# Mutational analysis of an antibody Fv against a DUF3786 protein

The target is a DUF3786 domain-containing protein from *Eubacterium limosum*.

Target sequence (residues unprefixed): MDLADETPVSDAFVPFADQQEGLLRGTKFDHTAAQALRAFLTGRRPEQVKAALQKLDAAFVPSNADLCAVLPFLPCYPIALKIWFDDEEFPPEGKLLLSKSASHYLTIEDAVVAGEFILRELETAFVS

Starting Fv (heavy chain H:, light chain L:, each numbered sequentially): VH: QVQLKESGPGLVAPSQSLSITCTVSGFSLSSSTINWVRQPPGKGLEWLGMITSEDDTAYNSALKSRLSISKDNSKSQVFLKMNSLHTDDTARYYCARGGTPHGMYWGQGTTLTVSS VL: DIQMTQSPASLSASVGETVTITCRASGNIDGMVAWYQQKQGKSPQLLVYYADRLLDGVPSRFSGSGSGTQYSLKINSLQPEDFGSYYCQHGLTDPGTFGGGTKLEIK

Computed backbone of the complex, before any changes:
């Protein structure tokens, strides 16, 4: 698989707060998304989460996280999902990151609307 | 409890190759990412690369041509290989589980000296 | 890659003083910071993760804080065992890079 030979998820993926004009709206979304992802991931085994992401046609990439997926919902501006699973001592954590290149072409409102859609799809995939 | 222990050759001549083994216990390699980090004497920490639970690898771009990381889940071992050693590769080499936000759990490290 | 600028590089302080070590990231890391303590001749040990979460067993005189690109580790009422080197590390993007370190020495 060619992904094994590529660099890890780089600083080409950034928080929504880093979108142009995104300091307020993007920061709020980054916080909301992290809280939602923690809730969606709680009580889920890693294999369940990976299987759910596979059904969404995610491309898995190497990362310092326990699992990292590039999500195909926005073909022109990929979104990365980083996941750290719980291990009895720590709660699970998740982050949505937007391609840096998309920040030059999308308004922060468009990016947040896309992010909210993705969170609903993830909730359906992980929780239901 | 999580434990990692590195073992390596200690002293190696320039242009030779390094092979270090990280033996882990208290967690499964099939659900964890292992990082390799080095620290030259008196200097800071330098990330070398990692291997994921799914056997994907990534490397420090400045060193990528000389590095190879692999593992054997059944033996709970991760392997670092570095070719074409220079004296500048003299350092303490660590393996570590995880990353932020949970932080990393470090092995004790093993010292490599590259000297003619 | 996101770079971590850690300051100061060295710091002298007396037992009982309070010190603050700072890391500045070249891009927003959204709280994804860990802090490590490294005593002479030993491996780094995790103190704080996710910017402000203290690892169980770490004394409460240690605290982490920050957001966005600016993060700090504060040590209140220094004890003799607190002297050593400290490193920050971010983990939002790959590779997760380390700050340059702070050597905390007894005055």
């Amino acid at each position: 698989m060619d992904l094994a030979d590529e660099t890890p998820v780089s600083d080409a993926f950034v928080p929504f707060a880093d979108q142009q004009e995104g300091l307020l709206r993007g920061t709020k979304f980054d916080h909301t998304a992290a809280q939602a992802l923690r809730a969606f991931l709680t009580g889920r085994r890693p294999e369940q989460v990976k299987a759910a992401l596979q059904k969404l046609d995610a491309a898995f990439v190497p990362s310092n996280a326990d699992l990292c997926a590039v999500l195909p919902f926005l073909p022109c501006y990929p979104i990365a999902l980083k996941i750290w699973f719980d291990d009895e001592e720590f709660p699970p954590e998740g982050k949505l990151l937007l391609s840096k290149s998309a920040s030059h072409y999308l308004t922060i409102e468009d990016a947040v609307v896309a992010g909210e859609f993705i969170l609903r799809e993830l909730e359906t995939a992980f929780v239901s | 409890q999580v434990q990692l222990k590195e073992s390596g050759p200690g002293l190696v001549a320039p242009s030779q190759s390094l092979s270090i083994t990280c033996t882990v216990s208290g967690f499964s390699l099939s659900s964890s990412t292992i990082n390799w980090v080095r620290q030259p004497p008196g200097k800071g920490l330098e990330w070398l690369g990692m291997i994921t639970s799914e056997d994907d690898t990534a490397y420090n771009s400045a060193l990528k041509s000389r590095l190879s990381i692999s593992k054997d889940n059944s033996k709970s071992q991760v392997f670092l290989k570095m070719n074409s050693l220079h004296t500048d590769d003299t350092a303490r080499y660590y393996c570590a589980r995880g990353g932020t936000p949970h932080g990393m759990y470090w092995g004790q490290g093993t010292t490599l000296t590259v000297s003619s | 890659d996101i770079q971590m600028t850690q300051s100061p590089a060295s710091l002298s302080a007396s037992v009982g003083e309070t010190v603050t070590i700072t890391c500045r990231a070249s891009g927003n890391i959204d709280g994804m910071v860990a802090w490590y303590q490294q005593k002479q001749g030993k491996s780094p040990q995790l103190l704080v993760y996710y910017a402000d979460r203290l690892l169980d067993g770490v004394p409460s005189r240690f605290s982490g804080s920050g957001s966005g690109t600016q993060y700090s580790l504060k040590i209140n009422s220094l004890q003799p065992e607190d002297f050593g080197s400290y490193y920050c590390q971010h983990g939002l993007t790959d590779p997760g890079t380390f700050g340059g370190g702070t050597k905390l020495e007894i005055k």

All structures and binding outcomes described here are computed rather than measured.

## 1. H:T100G

In CDR-H3, H:T100 hydrogen-bonds through its backbone to W84. Replacing it with glycine gives a far better predicted binder, which becomes the current lead. H:G100 only grazes N64 and W84, so new contacts do not explain the gain. Glycine may relieve crowding or backbone strain.

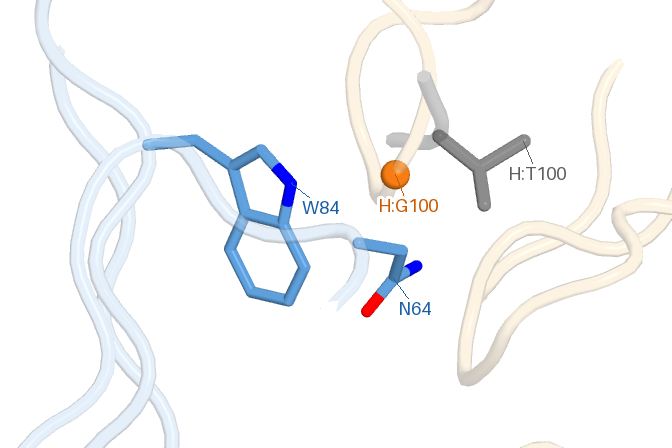
H:T100G near N64 and W84, with the old side chain gray, the new residue orange and target residues blue. Throughout, dashed lines are the polar contacts of just the one model drawn; the text counts only contacts that most of the models share.

## 2. H:Y105F/L:Y49F/L:Y50R

H:Y105 (CDR-H3) hydrogen-bonds to E89 and, like framework residue L:Y49, rests against F90; L:Y50 (CDR-L2) contacts E93. The variant is predicted to bind far more weakly than the current lead.

Both phenylalanines retain F90, but the E89 bond disappears with the hydroxyl. L:R50 pairs with E93 as L:R53 lets go, so the arginine probably just replaces an existing salt bridge.

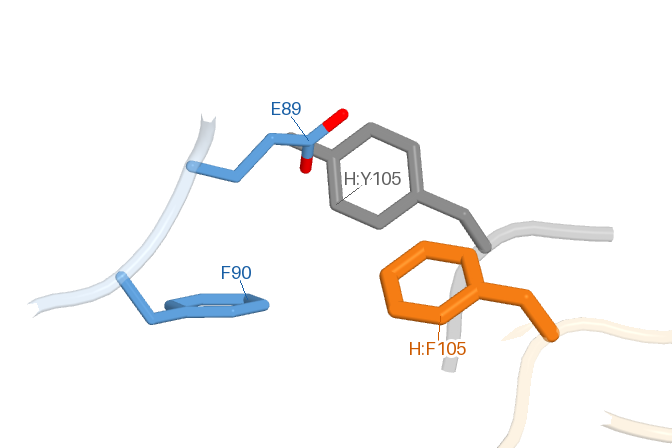
H:Y105F beside E89 and F90.

## 3. H:R97M/L:Y49D/L:G91L

H:R97 (CDR-H3) forms a salt bridge with D87, L:Y49 contacts F90, and the backbone of L:G91 (CDR-L3) bonds to N64. The predicted effect is strongly negative. The complex cannot be modelled reliably, leaving the cause uncertain, although a more negative binder plausibly suits the acidic D87–E89 loop poorly.

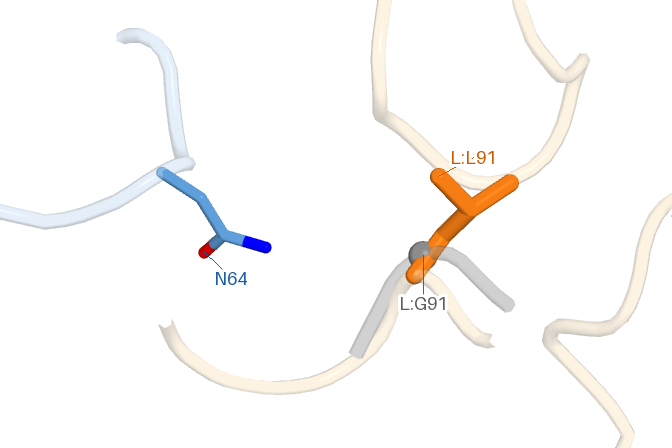
The site of L:G91L, with N64.

## 4. H:T33M/L:Y49Q/L:L55W/L:G91N

H:T33 (CDR-H1) skims N64–D66, L:Y49 and L:L55 (CDR-L2) meet F90, and L:G91 bonds to N64. Together, the mutations are expected to hurt.

H:M33 settles against N64 and A65, and L:W55 against E89. However, F90 loses much of its light-chain packing, and the hydrogen bonds from L:91 and H:Y105 vanish. These losses may outweigh the gains.

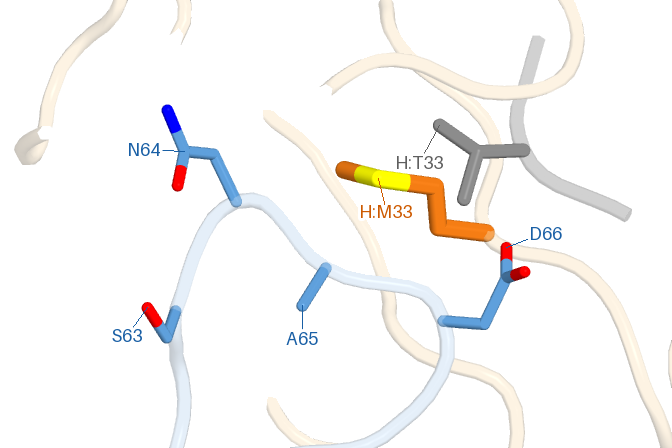
H:T33M alongside S63, N64, A65 and D66.

## 5. H:T52S/H:P101L/L:Y49M

H:T52 (CDR-H2) lightly touches S63 and A65, H:P101 (CDR-H3) lies against W84 and E93, and L:Y49 contacts F90. The result is a much poorer predicted binder.

Leucine and methionine keep the same partners, but serine has no stable contact, and H:H102 and L:Y50 lose their packing against E93. Proline's rigidity may help position its neighbours.

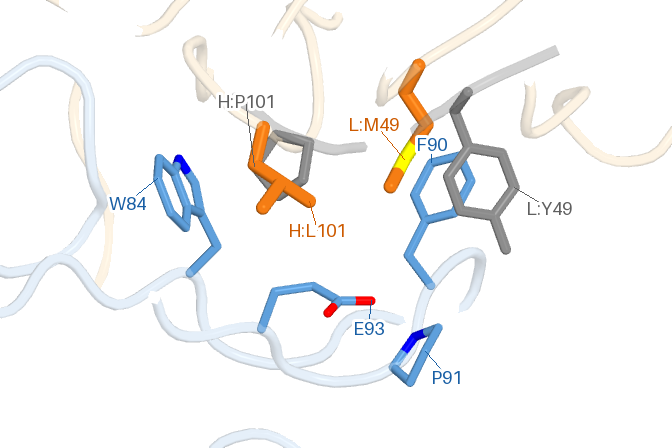
H:P101L/L:Y49M with W84, F90 and E93.

## 6. H:S53G/H:P101W/H:H102W

H:S53 (CDR-H2) bonds to the D66 backbone. In CDR-H3, H:P101 and H:H102 share W84 and E93, while the histidine also meets F90 and bonds to the P91 backbone. This variant is predicted to bind much more weakly.

H:W101 keeps only W84, H:W102 keeps only F90, and both hydrogen bonds are lost. The larger rings apparently fit this surface less well.

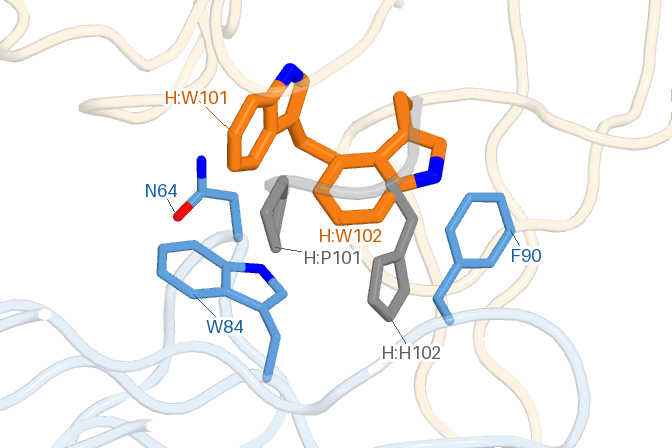
H:P101W/H:H102W near W84 and F90, with the old binder superimposed on the new pose.

## 7. H:E54K/H:D56F/H:G99R/H:G100S

In CDR-H2, H:E54 pairs with K50 and H:D56 contacts P62; both CDR-H3 glycines brush W84. The combination is expected to hurt considerably.

H:R99 bridges to D66 and D87, H:S100 meets W84, and H:F56 retains P62. Yet the K50 pair breaks and H:H102 leaves W84 and E93. Side chains at the glycine positions may distort the loop despite their new contacts.

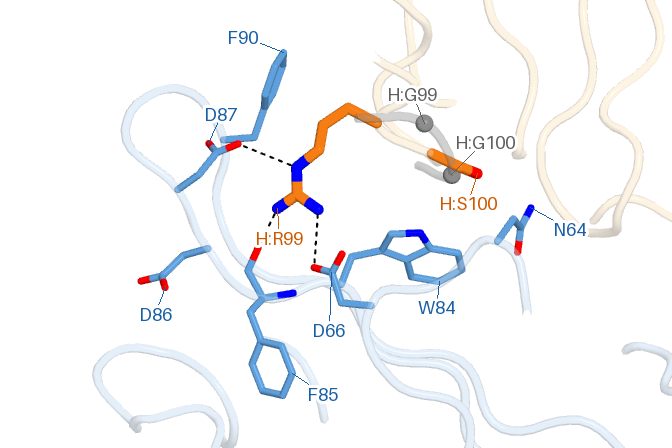
H:G99R/H:G100S among D66, W84, F85 and D87.

## 8. H:G100K/L:D30Q/L:T93V/L:D94G

H:G100 borders N64 and W84. L:D30 (CDR-L1) contacts P15 and pairs with K95, close to the target's like-charged D30. In CDR-L3, L:T93 meets S10 and L:D94 grazes S63 and N64. The predicted effect is sharply negative.

No dependable binding geometry emerges. A long lysine where glycine improved on threonine is one possible cause.

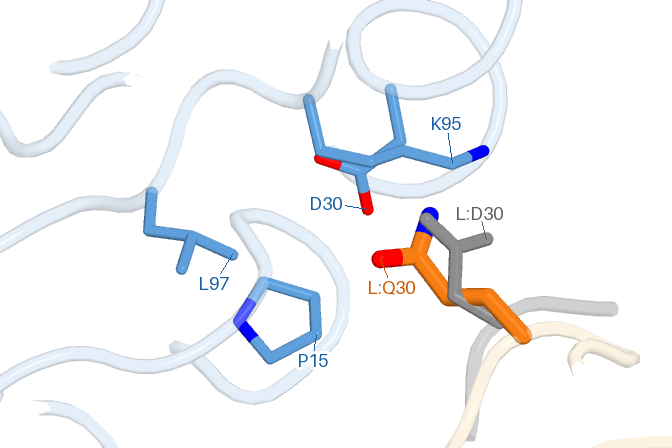
The site of L:D30Q, with target residues P15, D30 and K95.

## 9. L:T93N

L:T93 rests against S10. With asparagine here, predicted binding is essentially unchanged, and variant 1 remains the current lead. L:N93 keeps S10 and adds a hydrogen bond to K82, which may only repay the cost of taking polar groups out of water.

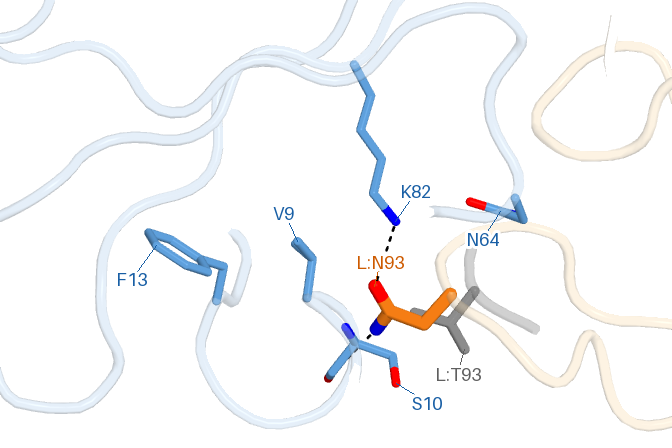
L:T93N near S10 and K82.

## 10. L:Y49R

The framework tyrosine L:Y49 lies against F90. Arginine in its place makes a poorer predicted binder.

L:R49 retains F90 and pairs with D87, but H:R97 loses that partner and H:Y105 loses packing against E89 and F90. The new charge seems to compete with an established arrangement.

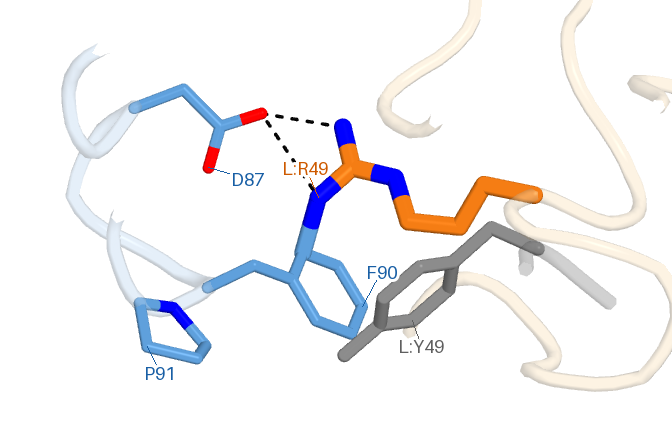
L:Y49R with D87, F90 and P91.

## 11. H:R97H

At the base of CDR-H3, H:R97 forms a salt bridge with D87. The histidine variant is predicted to bind far more weakly.

H:H97 merely brushes D66, and packing of H:H102 against W84 and of L:Y50 against E93 is lost. Histidine is shorter and mostly neutral, so this single mutation suggests that arginine's reach and charge matter.

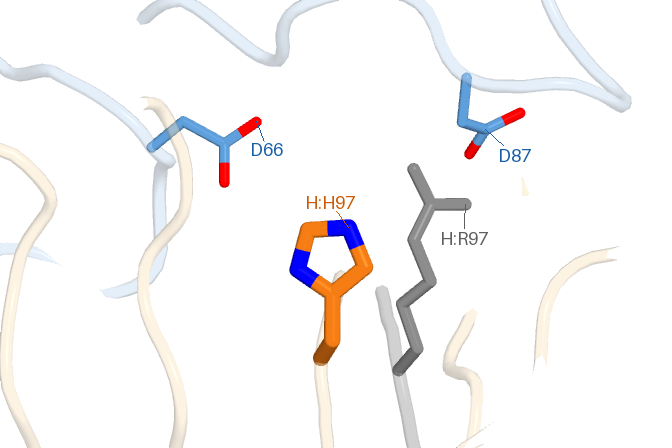
H:R97H with D66 and D87.

## 12. H:T33N/H:A58F/L:D30L

H:T33 skims N64–D66, H:A58 (CDR-H2) has no stable contact, and L:D30 touches P15 and pairs with K95 near target D30. The predicted effect is positive, and this variant becomes the current lead.

H:N33 bonds to the N64 backbone, and H:F58 covers P62 and S63. L:L30 lies against P15, D30 and K95, with a backbone hydrogen bond to K95. Added packing and reduced repulsion probably outweigh the lost salt bridges to K95 and, from H:E54, to K50, although no mutation can be credited individually.

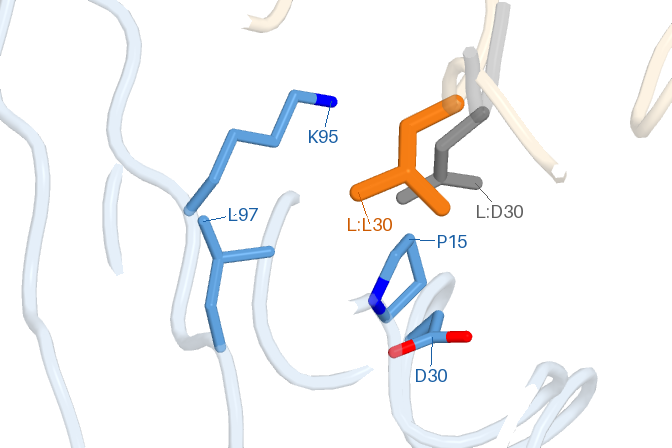
L:D30L among target residues P15, D30 and K95.

## 13. H:T52K/H:F58I/L:R53M

H:T52 grazes S63, H:F58 covers P62 and S63, and L:R53 (CDR-L2) sits near the like-charged R38. The predicted effect is roughly neutral, so the current lead stands.

H:K52 bonds to the S63 and A65 backbones, H:I58 keeps only S63, and L:M53 makes no lasting contact. New bonds and relieved repulsion may balance the reduced packing.

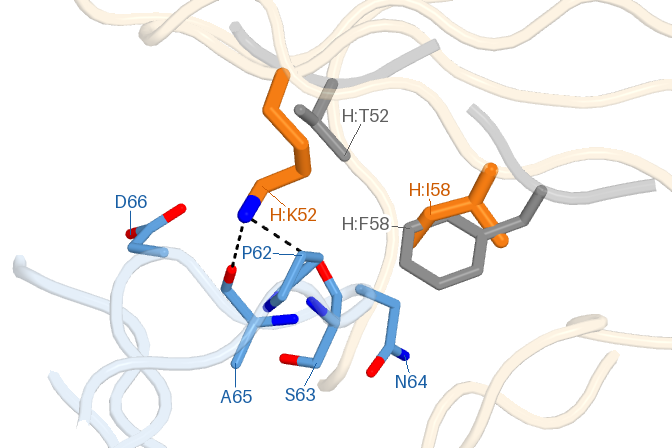
H:T52K/H:F58I beside P62, S63 and A65.

## 14. H:P101R

H:P101 sits against the strand residues W84 and E93. Substituting arginine gives a far poorer predicted binder.

H:R101 forms salt bridges with D87 and E93 and bonds to the F85 and P91 backbones, but the binder shifts on the target. As in variants 5 and 6, the loop shape imposed by proline may matter more than anything a larger side chain reaches.

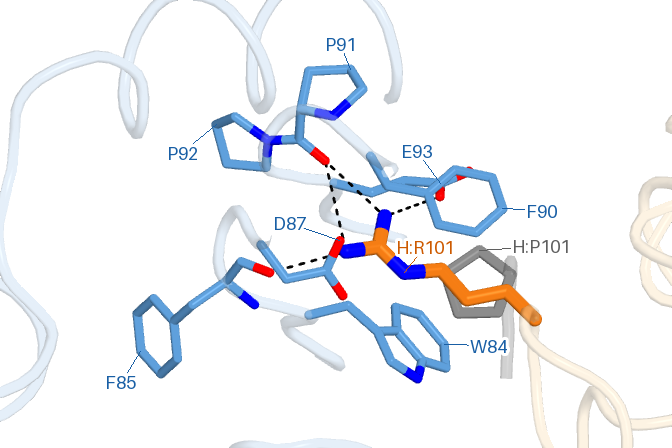
H:P101R amid W84, D87, F90 and E93.

## 15. H:S32R/H:E54K/L:T93N/L:G96Y

In the current lead, H:S32 (CDR-H1), H:E54 and L:G96 (CDR-L3) lack stable contacts, while L:T93 only brushes N64 and K82. This variant is predicted to bind more tightly and takes over as the current lead.

H:R32 pairs with D87 and E89 and meets F90, which L:Y49 releases. H:K54 bonds to the D66 backbone, L:N93 to K82 and L:Y96 to N64. Engaging idle positions likely explains the joint gain, though L:T93N alone was neutral in variant 9.

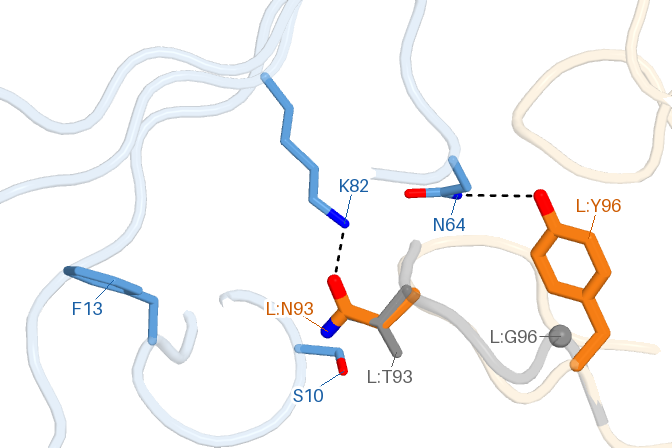
L:T93N/L:G96Y with S10, N64 and K82.

## 16. H:R32E/H:N33T/H:D56S/L:Y96R

H:R32 engages D87, E89 and F90, H:N33 and L:Y96 bond to N64, and H:D56 contacts P62. These mutations are expected to hurt greatly.

H:E32 brings a negative charge close to D87, H:T33 and H:S56 make only glancing contact, and L:R96 bonds to the N64 backbone without tyrosine's packing. The charge reversal is a likely contributor, but it is not tested alone.

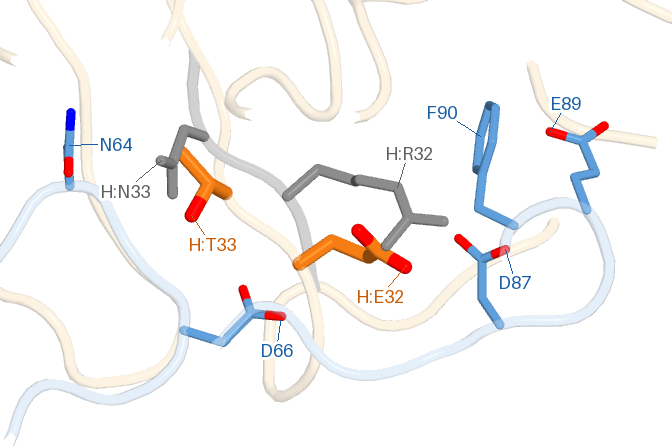
H:R32E/H:N33T near N64, D66, D87 and E89.

## The final design and the target's preferences

Variant 15 is the best design overall and a far better predicted binder than the start, with a confidently modelled interface. It carries H:S32R/H:T33N/H:E54K/H:A58F/H:T100G/L:D30L/L:T93N/L:G96Y.

Final sequence: VH: QVQLKESGPGLVAPSQSLSITCTVSGFSLSSRNINWVRQPPGKGLEWLGMITSKDDTFYNSALKSRLSISKDNSKSQVFLKMNSLHTDDTARYYCARGGGPHGMYWGQGTTLTVSS VL: DIQMTQSPASLSASVGETVTITCRASGNILGMVAWYQQKQGKSPQLLVYYADRLLDGVPSRFSGSGSGTQYSLKINSLQPEDFGSYYCQHGLNDPYTFGGGTKLEIK

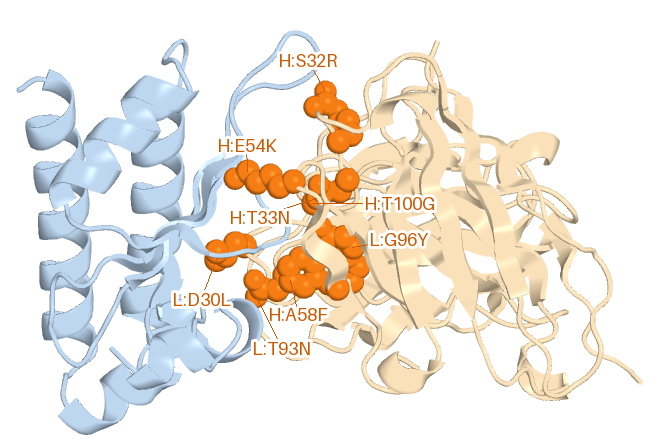
The final complex, with the target pale blue, the binder pale orange and side chains that differ from the start as orange spheres.

The predictions most clearly favor glycine at H:100 and proline at H:101 beside W84, and arginine at H:97 facing the acidic D87–E89 loop. Single mutations support each choice, as well as tyrosine over arginine at L:49.

Evidence from combined mutations favors another arginine at H:32 for that loop, with H:H102 kept against F90. It also favors hydrophobic side chains at H:58, over P62 and S63, and at L:30, against P15 and K95. Hydrogen-bonding groups suit the rest: H:N33, L:Y96 and the L:G91 backbone around N64, H:K54 at D66, and L:Y50 at E93 and K95.

The predictions disfavor extra bulk at H:99–H:102, acidic side chains facing D87, and arginines that take a partner from an existing salt bridge without compensation. Gains tend instead to come from changing idle or poorly matched positions while CDR-H3 stays compact.